Biochemist: The target is glycine cleavage system H protein: MAEVAKDLLYTKDHEWIKVDGDVYEIGLADYAQDSLGDIVYVELPDVDDEIDAEDSVASVESVKAASEVYTPFACTIVEVNEELDDEPGNINKAPYESWIAKVKFEDFDESKLMNADEYEKFLGEL

The starting nanobody, numbered sequentially along its chain, is: EVQLLESGGGEVQPGGSLRLSCAASGFTFRRYMLHWYRQAPGKQREWVSTITAPGNTRYAESVKGRFTISRDNAKNTLYLQMSSLRAEDTAVYYCARLNSLSSRRDVWGQGTLVTVKP

Structural biologist: All structures and binding effects here are computed, and only experiments could confirm them.

Biochemist: What does the nanobody mutation L101H do?

Structural biologist: Its predicted effect is negative. The parent's CDR3 leucine rests against target A32, L36 and S67. Histidine adds hydrogen bonds to target D13 and S67 but loses L36, suggesting that polar bonds do not make up for nonpolar packing here.

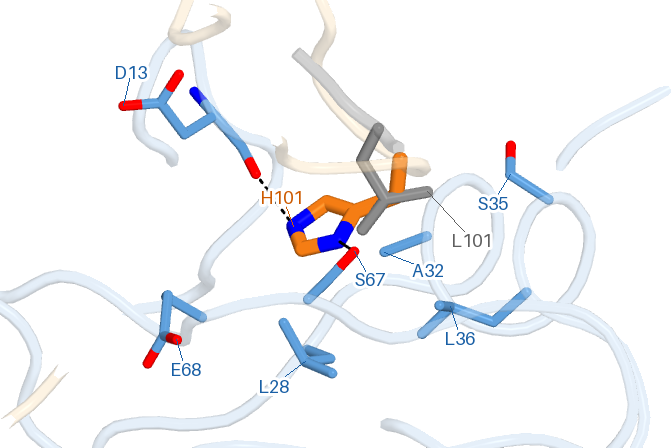
L101H near target D13, A32, L36 and S67, with the old side chain gray, the new one orange and target residues blue. These views use one predicted model apiece and draw its polar contacts as dashes; the text follows the consensus of the predictions, so the two can differ.

Biochemist: And R104H, in the same loop?

Structural biologist: It is predicted to be neutral, so the parent stays. A salt bridge to target D13 gives way to a hydrogen bond, and a new contact with target K12 may compensate.

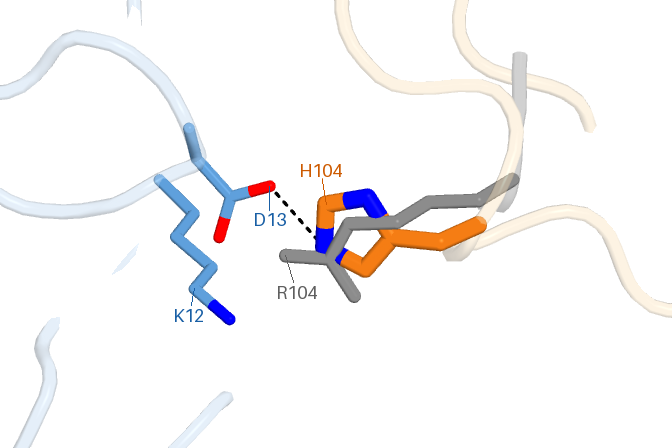
R104H beside target K12 and D13.

Biochemist: How does N99S+R105Y fare?

Structural biologist: The pair is also predicted to be neutral and is not kept. Serine loses asparagine's hydrogen bond to target S67. Tyrosine lies against target D13, E54 and Y70, without arginine's salt bridges to the acids. Their separate effects are unresolved.

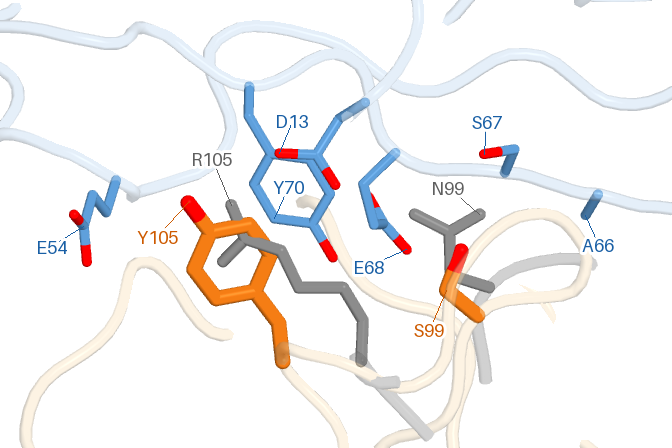
N99S+R105Y with target D13, E54, S67 and Y70.

Biochemist: What about P54Y in CDR2?

Structural biologist: The predicted effect is strongly positive, and this mutant becomes the parent. Proline simply leans on target E43. Tyrosine keeps that contact and hydrogen-bonds to target D49, while its backbone and binder T52 and A53 all bond to E43. Proline has no backbone NH to donate, so the gain may come from both backbone and side chain.

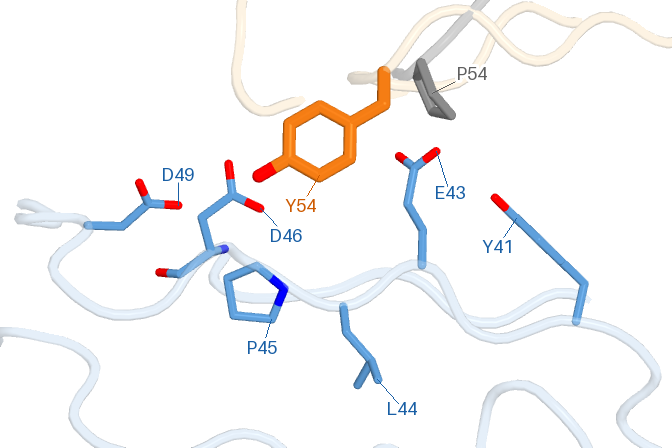
P54Y with target E43, P45, D46 and D49.

Biochemist: What happens with R105V?

Structural biologist: It is predicted to be beneficial and is carried forward. Arginine's salt bridges to target D13 and E54 disappear, and valine makes no lasting contact. Binder N99 gains contacts with target E68 and Y70, so CDR3 may settle differently, but valine's own contacts don't explain the gain.

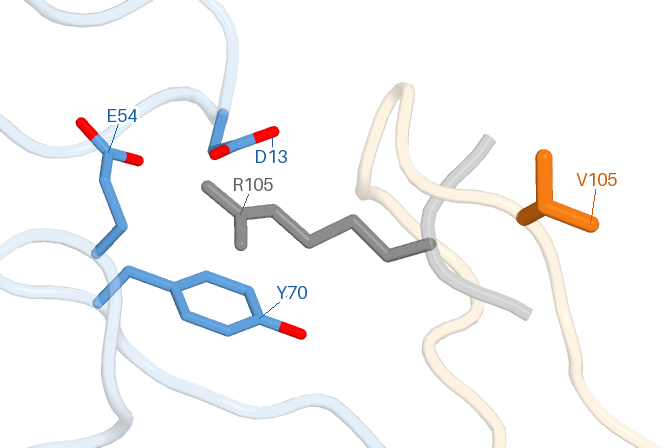
R105V near target D13, E54 and Y70.

Biochemist: And R104Y on that parent?

Structural biologist: That is predicted to be strongly deleterious. Here binder R104 pairs with both target D13 and E54, whereas tyrosine finds no steady partner. The nanobody shifts and loses CDR1 contacts, perhaps because neither 104 nor 105 now offers those acids a positive charge.

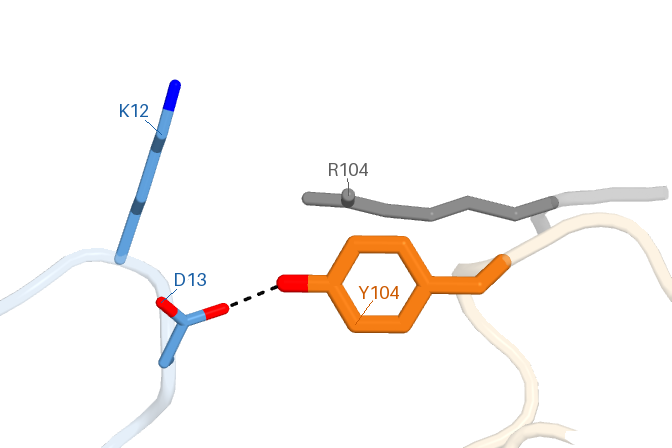
R104Y near target K12 and D13, with the old binder laid onto the new pose.

Biochemist: What does L101V+V105R give?

Structural biologist: A positive predicted effect, making it the new parent. Valine at 101 keeps target A32, L36 and S67 and trades S35 for H14 and Y31. The restored arginine regains its salt bridges to target D13 and E54. Only L101V separates this mutant from the lower-ranked P54Y mutant, which suggests that valine suits this partly nonpolar pocket better.

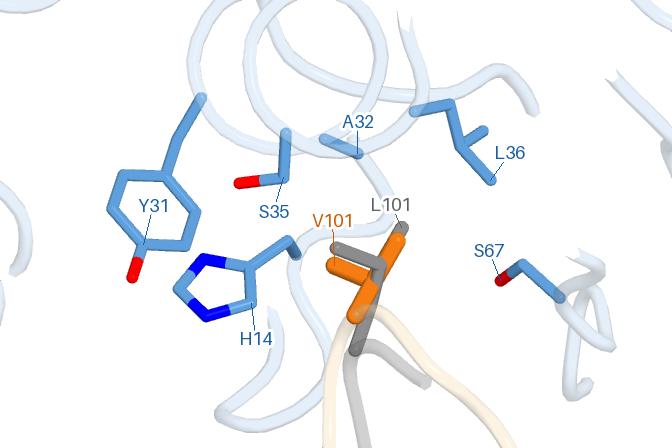
L101V among target H14, Y31, A32, L36 and S67.

Biochemist: How does R104Y behave with R105 back?

Structural biologist: The predicted effect is negative. Tyrosine touches target K12 and hydrogen-bonds to D13, but the salt bridge is gone. The penalty is smaller than before, plausibly because binder R105 supplies charge nearby.

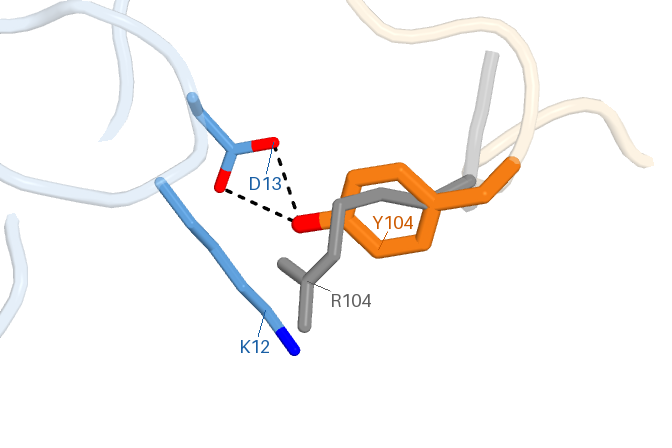
R104Y beside target K12 and D13.

Biochemist: What about H35D in CDR1?

Structural biologist: It is predicted to be strongly deleterious. Histidine only grazes target A66, yet the mutant cannot be placed reliably on the target. The contacts don't explain this, though extra negative charge may be unwelcome near so acidic a protein.

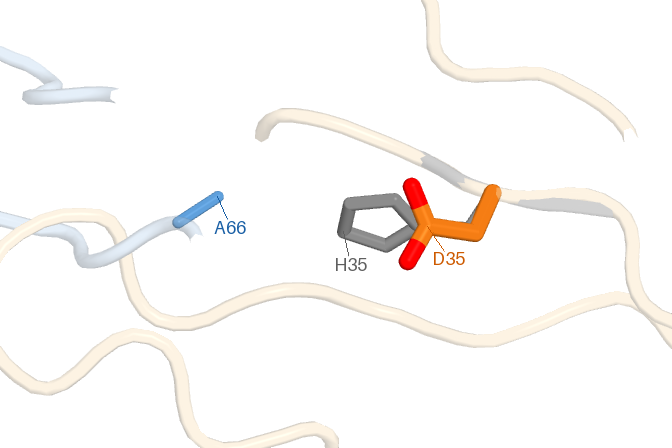
H35D near target A66, with the mutant laid onto the parent's pose.

Biochemist: And R105K?

Structural biologist: Its predicted effect is negative. Lysine keeps the charge but holds none of arginine's contacts with target D13, E54 and Y70. Arginine's broad guanidinium group may span them better. Since valine was favored here alongside binder L101, the value of those contacts seems to depend on the rest of the loop.

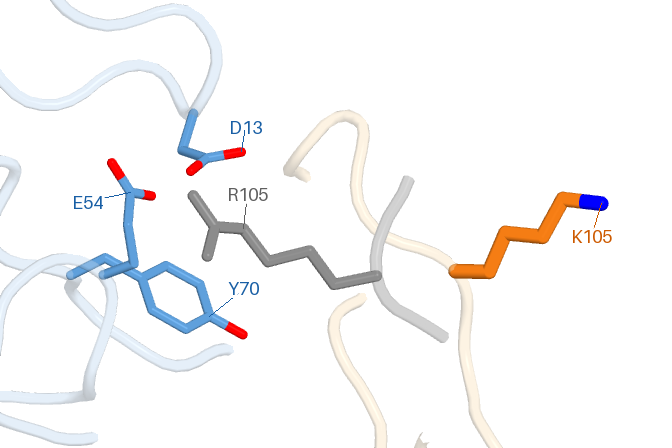
R105K with target D13, E54 and Y70.

Biochemist: How does V101W compare with the parent?

Structural biologist: The predicted effect is strongly negative. Tryptophan reaches target D13 and S35 but loses L36, and the nanobody moves, giving up some CDR1 packing. The ring is probably too bulky for the pocket that valine fills.

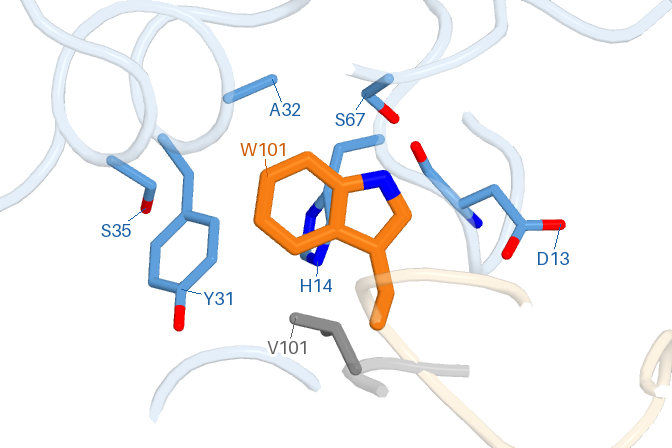
V101W near target D13, H14, Y31 and S35, with the old binder laid onto the new pose.

Biochemist: What does Y32G do in CDR1?

Structural biologist: This mutation is predicted to be highly deleterious. Tyrosine hydrogen-bonds to target D55 and lies against D55, S56 and E68. Glycine merely brushes target S59 and E68, presumably leaving a gap where the ring sat.

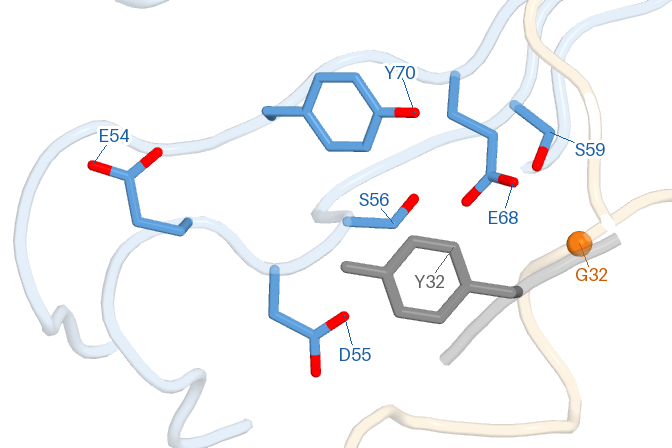
Y32G with target D55, S56, S59 and E68.

Biochemist: And next door, R31N?

Structural biologist: The predicted effect is strongly negative there too. Arginine forms a salt bridge with target D49, touches I51 and bonds to the backbone of S56. Asparagine has only a hydrogen bond to S56, apparently lacking the reach and charge for the rest.

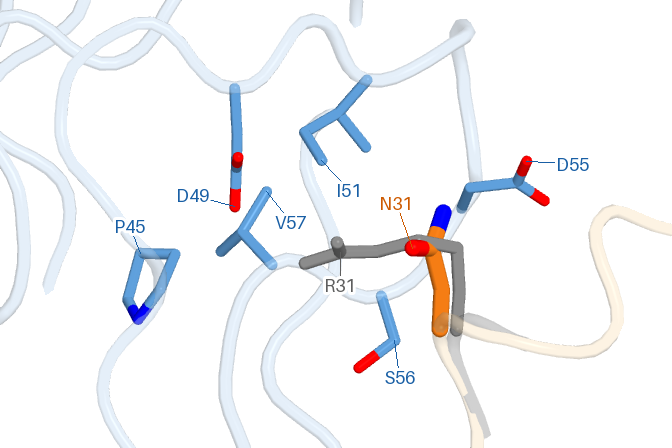
R31N near target D49, I51 and S56.

Biochemist: What about A53N in CDR2?

Structural biologist: It is predicted to be strongly deleterious. Alanine's backbone hydrogen-bonds to target E43. Asparagine still touches E43 but bonds to target S59 instead, and binder M33 loses packing against target S67 and E68. The larger side chain may disturb a close fit.

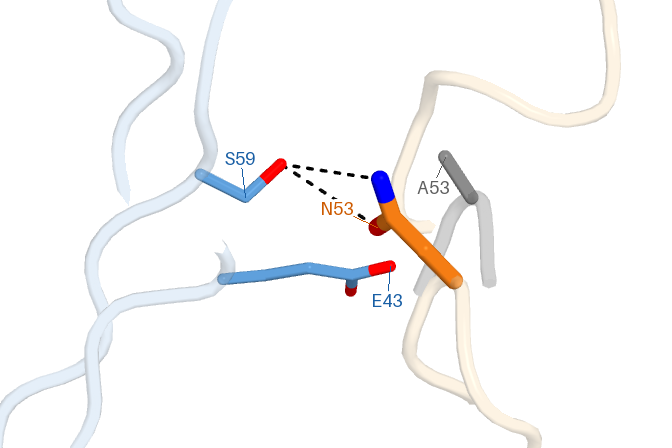
A53N beside target E43 and S59.

Biochemist: And A53H?

Structural biologist: Again the predicted effect is strongly negative. Histidine likewise swaps the backbone bond to target E43 for a bond to S59, and binder R31, Y32 and M33 each lose some packing. Both mutants suggest there is little room here.

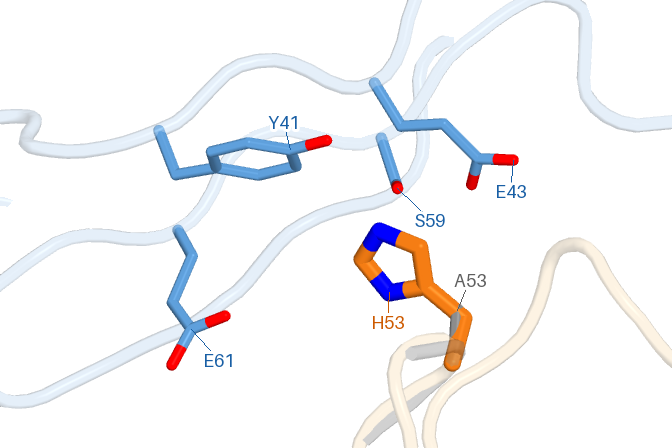
A53H near target Y41, E43, S59 and E61, with the old binder laid onto the new pose.

Biochemist: What happens with T50D?

Structural biologist: It is predicted to be deleterious. Neither residue at this CDR2 position steadily touches the target, so direct contacts offer no explanation. Binder Y32 and M33 lose some packing, hinting at an indirect effect.

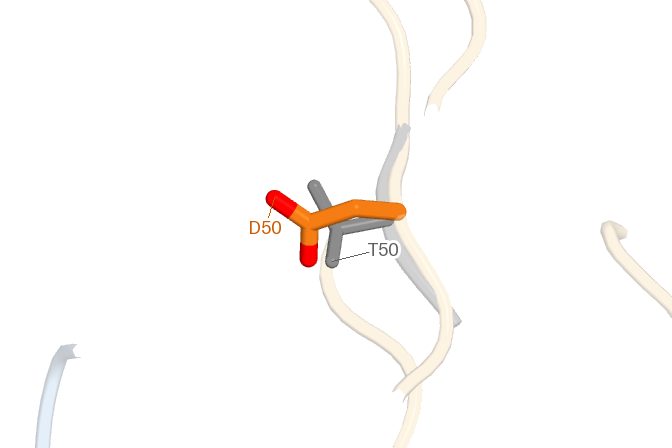
T50D, with the old binder laid onto the new pose and no target residue close enough to draw.

Biochemist: How about N99Y+S102K in CDR3?

Structural biologist: Together they have a strongly negative predicted effect. In the parent, N99 hydrogen-bonds to target S67, E68 and Y70, and S102 to target D13. The mutant has no dependable binding mode. Larger side chains may crowd this network, but neither mutation can be blamed alone.

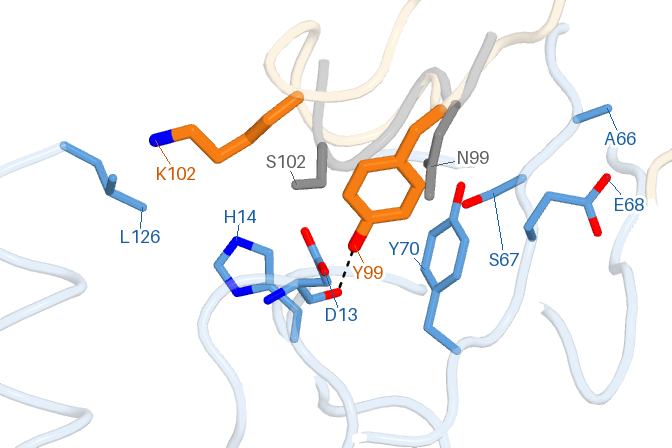
N99Y+S102K with target D13, S67, E68 and Y70.

Biochemist: And V101N?

Structural biologist: It is predicted to be highly deleterious. Asparagine keeps target A32 and L36 and hydrogen-bonds to S67, but loses the rings of H14 and Y31. Its size is close to valine's, so polarity is the likelier problem.

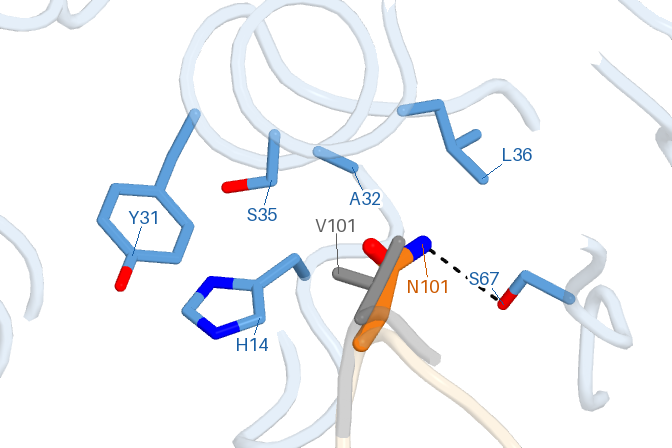
V101N among target H14, Y31, A32, L36 and S67.

Biochemist: Which design comes out best overall?

Structural biologist: The one carrying P54Y+L101V, whose predicted effect relative to the start is strongly positive: EVQLLESGGGEVQPGGSLRLSCAASGFTFRRYMLHWYRQAPGKQREWVSTITAYGNTRYAESVKGRFTISRDNAKNTLYLQMSSLRAEDTAVYYCARLNSVSSRRDVWGQGTLVTVKP

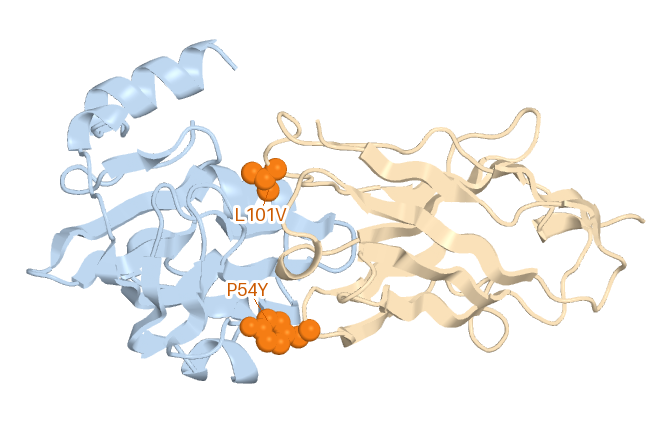
The final complex, with the target pale blue, the binder pale orange and side chains that differ from the start as orange spheres.

Biochemist: So what does this target want from a binder?

Structural biologist: The predictions favor arginines facing its acidic surface: binder R31 at target D49, R58 at target E61, and R104 and R105 around target D13 and E54. Histidine at 104 and valine at 105 each work in one setting, with arginine remaining at the other position.

They also favor tyrosines that both pack and hydrogen-bond, with binder Y32 at target D55 and Y54 at target D49. Binder M33 lies across the target's strands, the backbone of positions 53 and 54 bonds to target E43, and the small polar N99, S100 and S102 tie down CDR3. Position 101 does best with a compact, nonpolar valine.

They disfavor bulky or polar residues at binder position 101, enlarging 53, shortening 31 or 32, aspartate at 35 or 50, tyrosine at 104, lysine at 105, and enlarging 99 and 102 together.